The target is the MoaD family protein from Candidatus Bathyarchaeota.

Target sequence: MSLMRVEVKYYAMIREATGRRVETLEVPEGSSVDDLLGLLVGMYKEGLSNFIYDEEKRVRDYLSFMLNGLNVYSLKGMSTPLRDGDVFAILPPVGGG

Starting binder, a minibinder of 86 residues: MKVEEVLGLKMTIEVEEEGEDEFTFVYRFYKGKQQLLELFLYVEDIEDVFMNPKALSGITEEDIEELKKYVRKRAEEELEEYEKRR

Folding the sequences together gives this model.
Amino acid sequence: MSLMRVEVKYYAMIREATGRRVETLEVPEGSSVDDLLGLLVGMYKEGLSNFIYDEEKRVRDYLSFMLNGLNVYSLKGMSTPLRDGDVFAILPPVGGG
Amino acid sequence: MKVEEVLGLKMTIEVEEEGEDEFTFVYRFYKGKQQLLELFLYVEDIEDVFMNPKALSGITEEDIEELKKYVRKRAEEELEEYEKRR
Repeated sequence: MSLMRVEVKYYAMIREATGRRVETLEVPEGSSVDDLLGLLVGMYKEGLSNFIYDEEKRVRDYLSFMLNGLNVYSLKGMSTPLRDGDVFAILPPVGGG
Repeated sequence: MKVEEVLGLKMTIEVEEEGEDEFTFVYRFYKGKQQLLELFLYVEDIEDVFMNPKALSGITEEDIEELKKYVRKRAEEELEEYEKRR
């Protein structure tokens, strides 16, 4: 199984929840954004999962997930496939109440 | 809130303070009342421009690249203005 390297950047309260600004992870080739998110939640436990998921384990709709600077909702959403060298970021809403 | 015209689009500028010395610069682009996209940057990594597309009909990839270049430069100016007001 081939592994890919993906860079993950953390901002605002997500950075506080992880204690990091950036990290590089290896994920299996063919992984999606949703797979990466599950890996991150497993690594950082409730500190991160409470920001990501509501009580029904659904991804909170006010978060933005960026792949190489582009919001994934313009791609395939959480099913967007990752590529080697991709840069992923989880952002709270900007300018939103 | 500042308003400019860039490539024939109305651009609004918003600065959000996330915490002490932590800022997000948000640039929203409109044609009439329709928002086409927003671009934003964090002060700690101003080289990375994030994009939330809303309605990109009538705007080219070349226009988008020009807007990103413009907002990156504009964010540097905004930061300088804030530092001068201290």

Nothing here was tested at the bench: the structures and the effects on binding alike are a model's predictions.

The first variant carried three mutations in the binder: Phe40 to Ile, Glu44 to Phe and Asn52 to His. In the starting design, Phe40, on strand 4, packed against the target's Met66, Leu91 and Val94. Glu44, in the loop that follows, formed a salt bridge with the target's Arg15, and Asn52, on strand 5, hydrogen-bonded to Asn71. As a result of the three mutations, predicted affinity toward the target was largely lost, and the starting design remained the current lead. The model settled on no dependable arrangement for the variant, so its new contacts cannot be read. A large apolar ring at position 44, facing a charged arginine, may have contributed, but the three changes cannot be separated.

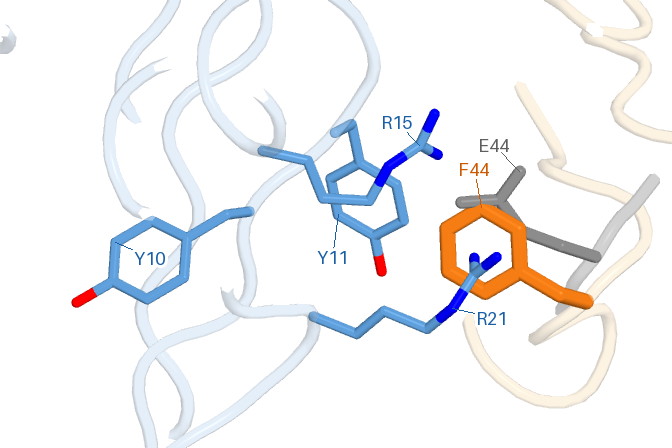
Close-up of Glu44 to Phe, with the old side chain in gray, the new one in orange and the target's residues, including Tyr11, Arg15 and Arg21, in blue. The close-ups each come from a single predicted structure, whose polar contacts are dashed; the text follows the consensus of the predictions, so the two can differ.

The second variant combined Glu22 to Lys, Glu44 to Ser and Asp45 to Lys. All three acids served the target's basic residues: Glu22, on strand 3, and Glu44 each formed a salt bridge with Arg15, while Asp45, in the loop, formed one with Lys9. With these mutations tried together, binding to the target dropped sharply, per the model, and the lead was unchanged. Again no reliable pose emerged from which to read contacts. The likeliest reason is charge: two new lysines were introduced where acids had faced an arginine and a lysine, so attraction probably gave way to repulsion.

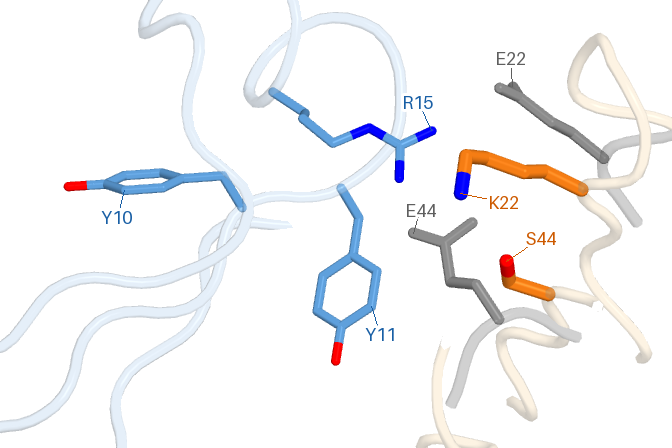
Close-up of Glu44 to Ser and Glu22 to Lys, laid onto the earlier design's pose, near the target's Tyr10, Tyr11 and Arg15.

Next came Arg28 to Ala, Asp48 to Trp and Lys54 to Met. Arg28, on strand 3, made only glancing contact with the target's Val94 and Gly95, and Lys54, in a loop, brushed Tyr73. Asp48, in the loop before strand 5, had the more definite role, a salt bridge with Lys9. Computationally, the binder carrying these mutations bound far less favorably than the current lead, which was retained. The predicted complex was too uncertain to show what replaced the old contacts. Exchanging a compact acid for a bulky, uncharged ring beside Lys9 is a plausible cause, though not an isolated one.

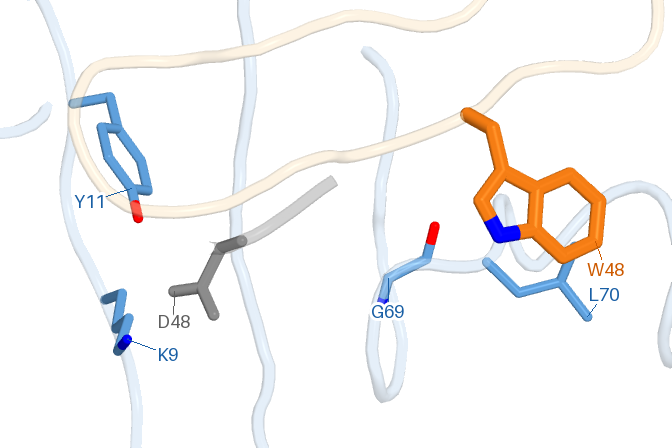
Close-up of Asp48 to Trp, laid onto the earlier design's pose, near the target's Lys9, Tyr11, Gly69 and Leu70.

The fourth variant carried Glu16 to Met, Phe50 to Trp and Met51 to Thr. Glu16, on strand 2, hydrogen-bonded to the backbone of the target's Gly95. Phe50, on strand 5, packed against Tyr11, Met66, Gly69, Ala89 and Leu91, and its neighbor Met51 paired backbone to backbone with Gly69 and Asn71. The predicted outcome of the three mutations was a strong destabilization of the complex with the target, and the lead stood. No trustworthy set of new contacts could be assigned. Tryptophan is considerably bulkier than phenylalanine and may have fitted poorly among so many neighbors, but either of the other mutations could also have done harm.

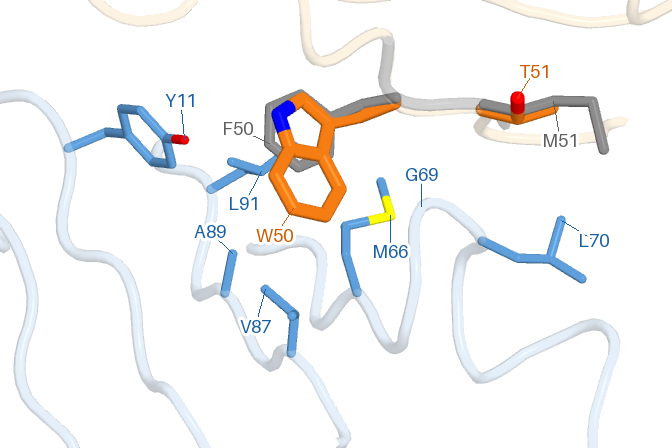
Close-up of Phe50 to Trp and Met51 to Thr, near target residues including Tyr11, Met66, Gly69 and Leu91.

The fifth variant returned to two of these positions with Glu44 to Thr, Asp48 to Asn and Phe50 to Leu. The residues replaced were the salt-bridge partners of the target's Arg15 and Lys9 and the ring at the center of the strand 5 contact. Per the model, the combination appeared to be roughly neutral for binding, and it was not carried forward. Leu50 kept Met66, Gly69 and Leu91 but no longer packed on Tyr11 or Ala89. In exchange, Asn48 hydrogen-bonded to Tyr11, Thr44 made a backbone hydrogen bond to Arg21, and Glu22 gained a hydrogen bond to the backbone of Ala12. These new polar contacts may have offset the smaller apolar surface and the lost salt bridges.

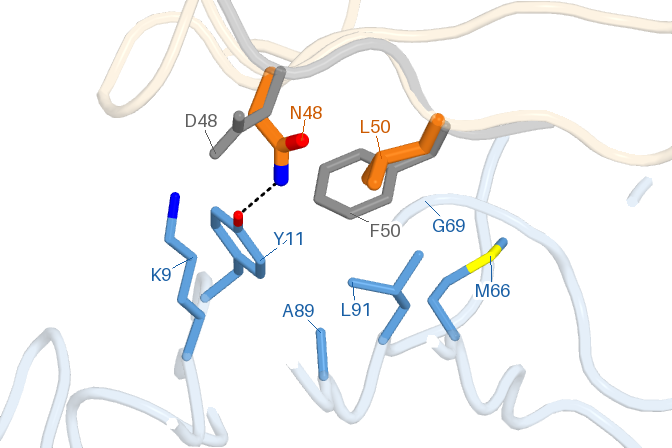
Close-up of Phe50 to Leu and Asp48 to Asn, near target residues including Lys9, Tyr11, Met66 and Leu91.

The sixth variant changed Glu16 to Lys, Tyr42 to Phe and Phe50 to Tyr. Glu16 held the backbone of the target's Gly95, Tyr42, on strand 4, packed on Tyr11 and Leu91, and Phe50 filled the apolar site described above. As a result of these mutations, predicted affinity toward the target was gained, and all three were carried forward in a new lead. Tyr50 kept every packing contact of Phe50 and added a hydrogen bond to Tyr11, which its hydroxyl group makes possible. Phe42 extended its packing to Pro92 and Val94. Lys16 made only slight contact with the target, so its share in the gain is unclear.

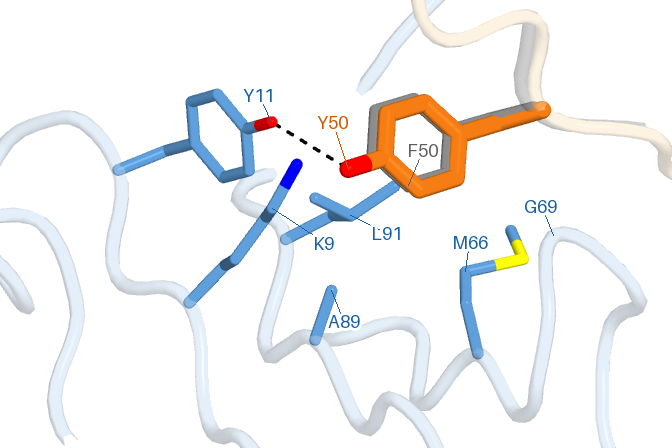
Close-up of Phe50 to Tyr, near target residues including Lys9, Tyr11, Met66, Ala89 and Leu91.

On this lead, the next variant introduced Phe40 to Trp, Glu44 to Trp and Met51 to Leu. Phe40 still packed on the target's Met66, Leu91 and Val94, Glu44 now lay against Tyr11, and Met51 kept its backbone pairing with Gly69 and Asn71. With the three mutations tried together, binding to the target fell steeply, per the model, and the lead was kept. The new side chains could not be placed with any confidence. Two tryptophans add much bulk to strand 4 and the adjoining loop, and crowding is a reasonable suspicion.

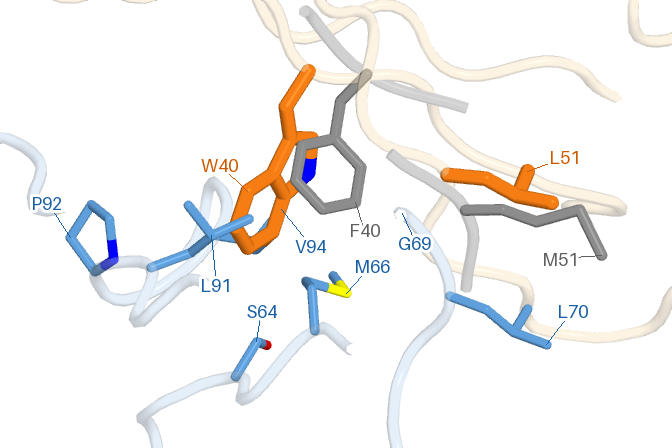
Close-up of Phe40 to Trp and Met51 to Leu, near target residues including Met66, Gly69, Leu70, Leu91 and Val94.

The eighth variant carried Gly19 to Thr, Thr24 to Ala and Glu44 to Ser. Gly19, on strand 2, had no steady contact with the target, Thr24, on strand 3, only grazed Val94, and Glu44 packed on Tyr11. Computationally, the binder with these mutations bound favorably compared with the current lead, and it took over that role with all three changes. Thr19 now packed on the target's Ala12, using a side chain that glycine lacks. Ser44 touched Tyr11 and Arg15 only lightly. Elsewhere, Lys16 packed on Val94, Glu18 on Pro92, and Glu22 hydrogen-bonded to the backbone of Ala12, while Asp45 lost a hydrogen bond to Tyr11. No single mutation can be credited.

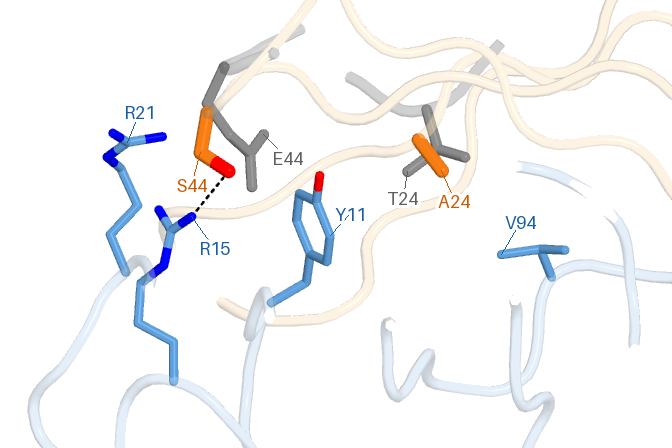
Close-up of Glu44 to Ser and Thr24 to Ala, near the target's Tyr11, Arg15, Arg21 and Val94.

The ninth variant made three conservative changes: Glu14 to Asp, Glu18 to Asp and Phe42 to Tyr. Glu14, on strand 2, grazed the target's Val94, Glu18 packed on Pro92, and Phe42 packed on Tyr11, Leu91, Pro92 and Val94. The predicted outcome was a marked destabilization of the complex with the target, and none of the changes was kept. Asp18 still packed on Pro92 and also reached Ala12, while Tyr42 gave up Val94 and gained a hydrogen bond to the backbone of Pro92. Glu22 lost its hydrogen bond to Ala12. These modest shifts do not account for so large a drop.

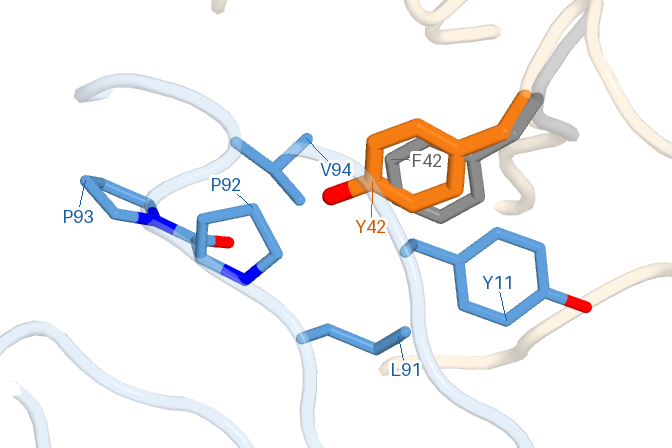
Close-up of Phe42 to Tyr, near the target's Tyr11, Leu91, Pro92, Pro93 and Val94.

The tenth variant carried Phe40 to Thr, Tyr50 to Val and Pro53 to Leu. Phe40 and Tyr50 supplied the apolar contacts already described, with Tyr50 also hydrogen-bonded to the target's Tyr11. Pro53, at the end of strand 5, packed on Leu70 and Tyr73 and made a backbone hydrogen bond to Tyr73. Per the model, the three mutations appeared to compromise binding severely, and the lead was unchanged. The pose was too doubtful for its contacts to be described. Valine has neither the ring nor the hydroxyl of tyrosine, so losses at position 50 are a likely part of the explanation.

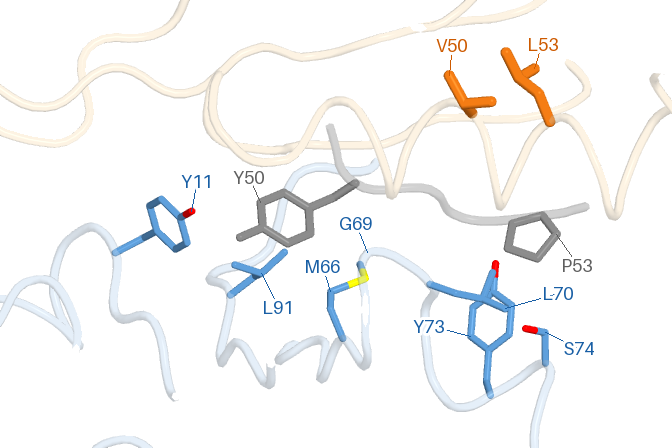
Close-up of Tyr50 to Val and Pro53 to Leu, laid onto the earlier design's pose, near target residues including Tyr11, Met66, Leu70 and Tyr73.

The eleventh variant changed Phe42 to Gly, Ser44 to Ala and Asp48 to Ser. Phe42 packed on four target residues, Tyr11, Leu91, Pro92 and Val94, Ser44 made light contact with Tyr11 and Arg15, and Asp48 bridged to Lys9. As a result of the mutations, predicted affinity toward the target was again largely lost, and the lead held. Gly42 had no steady contact with the target, Ala44 only grazed Arg21, and Ser48 replaced the salt bridge with a hydrogen bond to Lys9. The missing ring at position 42 is the most visible loss, since glycine has no side chain with which to pack.

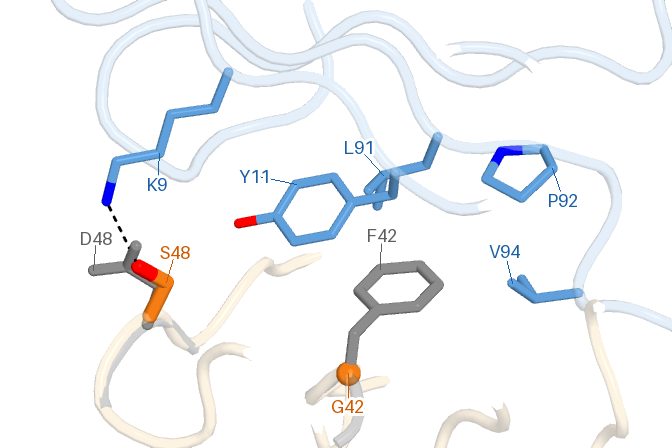
Close-up of Phe42 to Gly and Asp48 to Ser, near the target's Lys9, Tyr11, Leu91, Pro92 and Val94.

The twelfth variant combined Phe40 to Ile, Asp48 to Ala and Glu80 to Ala. Phe40 packed on the target's Met66, Leu91 and Val94, Asp48 formed its salt bridge with Lys9, and Glu80, on the helix, had no steady contact with the target. With these tried together, binding to the target rose, per the model, and all three mutations entered the new lead. Ile40 kept Leu91 and Val94 but released Met66, and Ala48 barely met Lys9 and Tyr11. Asp45 regained its hydrogen bond to Tyr11. Because Asp45 also paired with Lys9, the charge at position 48 may have been dispensable, although the contacts alone do not explain the gain.

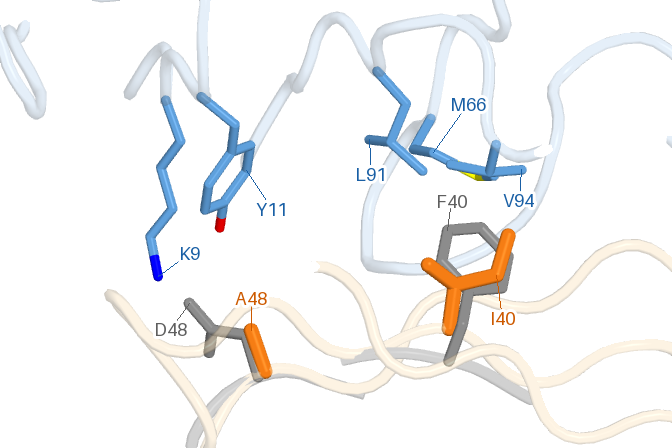
Close-up of Phe40 to Ile and Asp48 to Ala, near the target's Lys9, Tyr11, Met66, Leu91 and Val94.

The thirteenth variant carried Glu18 to Pro, Gln35 to Leu and Ile46 to Pro. Glu18 packed on the target's Ala12 and Pro92, whereas Gln35, on strand 4, and Ile46, in the loop, had no steady contact with it. Computationally, the binder with these mutations bound comparably to the current lead, which was retained. Pro18 kept its two contacts and added Val94, and Glu38 gained packing on Gly95 and a hydrogen bond to the backbone of Gly96. Lys16, however, lost its hydrogen bond to the backbone of Pro93. Gains and losses may simply have balanced.

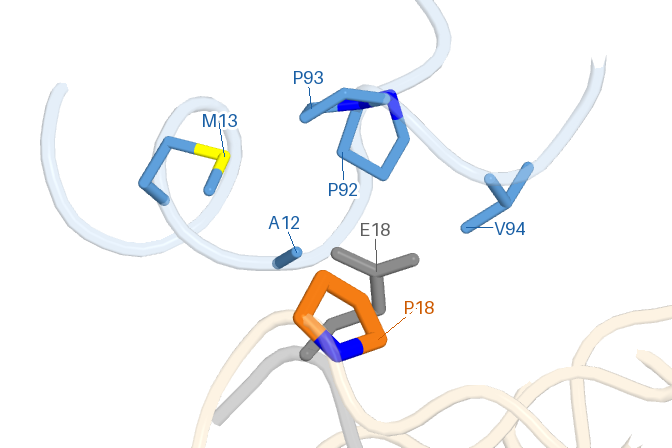
Close-up of Glu18 to Pro, near the target's Ala12, Met13, Pro92, Pro93 and Val94.

The fourteenth variant changed Glu14 to Leu, Glu22 to Met and Met51 to Phe. Glu14 grazed the target's Val94, and Met51 paired through its backbone with Gly69 and Asn71. Glu22 did the most, with a salt bridge to Arg15 and a hydrogen bond to the backbone of Ala12. The predicted outcome was a severe destabilization of the complex with the target, and the lead remained in place. No firm pose was available to show the new contacts. Methionine carries no charge and cannot replace the salt bridge to Arg15, which probably mattered, though Phe51 may have contributed too.

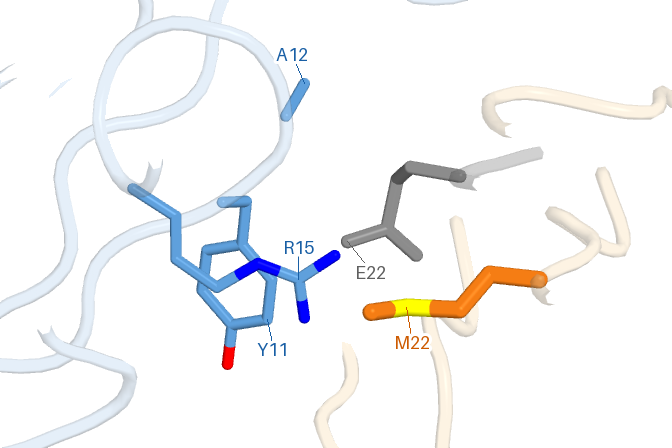
Close-up of Glu22 to Met, near the target's Tyr11, Ala12 and Arg15.

The fifteenth variant carried Gln34 to Glu, Met51 to Leu and Leu79 to Lys. Only Met51 touched the target, through its backbone pairing; Gln34, on strand 4, and Leu79, on the helix, had no steady contact. Per the model, the combination appeared to be about neutral for binding, and it was not adopted. Leu51 preserved the backbone hydrogen bonds with Gly69 and Asn71 and packed on Leu70, while Phe42 again reached Val94. Leucine and methionine are both apolar and similar in size, which fits the small effect.

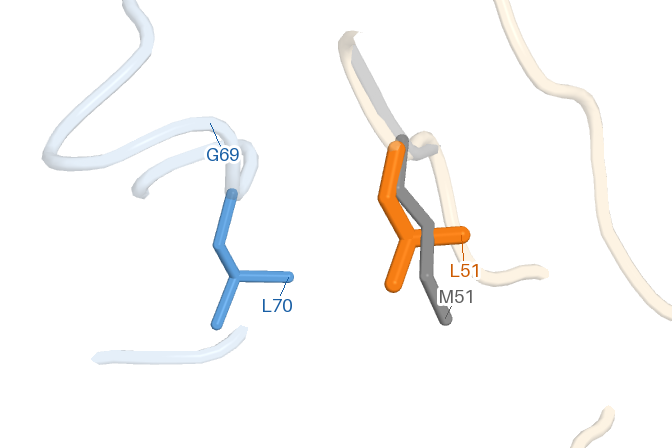
Close-up of Met51 to Leu, near the target's Gly69 and Leu70.

The sixteenth variant changed Lys16 to Thr, Tyr50 to Ser and Pro53 to Ala. Lys16 hydrogen-bonded to the backbone of the target's Pro93 and packed on Val94, Tyr50 held its five neighbors and its hydrogen bond to Tyr11, and Pro53 packed on Leu70. As a result of these mutations, most of the predicted affinity toward the target was lost, and the lead was kept. Ser50 packed only on Met66, Thr16 merely grazed Gly95, and Ala53 had no steady contact. Serine is far too small to fill the space of a tyrosine ring, probably a large part of the loss.

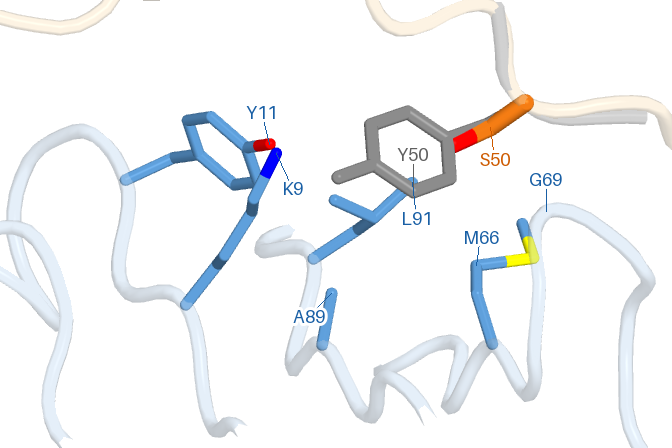
Close-up of Tyr50 to Ser, near target residues including Lys9, Tyr11, Met66, Ala89 and Leu91.

The last variant combined Glu18 to Pro, Tyr50 to Phe and Lys69 to Ala. Glu18 packed on the target's Ala12 and Pro92, Tyr50 combined packing with its hydrogen bond to Tyr11, and Lys69, on the helix, had no steady contact. With the three tried together, binding to the target dropped plainly, per the model, and the lead was not replaced. Phe50 kept all the packing but lost the hydrogen bond, since it has no hydroxyl. That loss is a likely contributor, but Glu22 also lost its hydrogen bond to Ala12, Lys16 its bond to Pro93, and Ile40 its packing on Leu91.

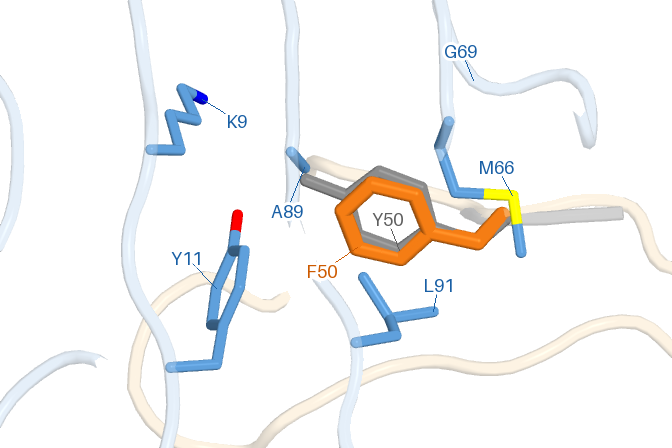
Close-up of Tyr50 to Phe, near target residues including Lys9, Tyr11, Met66, Ala89 and Leu91.

The best design overall was therefore the twelfth variant, which carried nine mutations relative to the start and was predicted to bind far better than it.

Final binder sequence: MKVEEVLGLKMTIEVKEETEDEFAFVYRFYKGKQQLLELILFVSDIEAVYMNPKALSGITEEDIEELKKYVRKRAEEELAEYEKRR

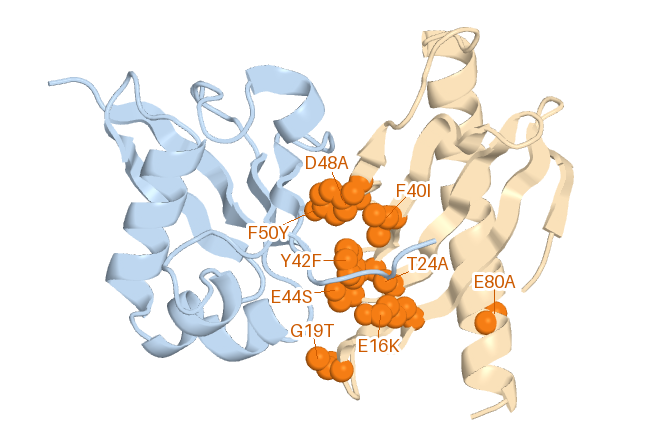
The whole final complex, with the target in pale blue, the binder in pale orange and the side chains that differ from the start as orange spheres.

Taken together, the predictions favor a binder that sets an aromatic residue with a hydroxyl against the target's apolar patch of Met66, Gly69, Ala89 and Leu91, beside Tyr11. Tyrosine at position 50 met this need best. Leucine was tolerated in one combination, phenylalanine accompanied a plain loss when it replaced tyrosine, and tryptophan, valine and serine appeared only in variants that fared much worse. Position 42 favored phenylalanine, with glycine and a return to tyrosine both found in poor combinations. At position 40 isoleucine served in the final design, although it had also occurred in an early failure; tryptophan and threonine occurred only in failures.

Toward the target's basic residues, the predictions favor acids at positions 22 and 45, facing Arg15 and Lys9, and advise against lysine at either or methionine at 22. Acids were not needed everywhere: serine at 44 and alanine at 48 both belonged to improved designs, whereas large aromatic residues at these positions accompanied heavy losses. On strand 5, the backbone pairing of residue 51 with Gly69 and Asn71 is worth preserving, and methionine or leucine appears compatible with it. Asn52 and Pro53 are best left alone, since every variant that changed them fared much worse, though never through those changes alone. On strand 2, lysine at 16 and threonine at 19 add contacts near Pro93, Val94 and Ala12, but their separate contributions remain unresolved.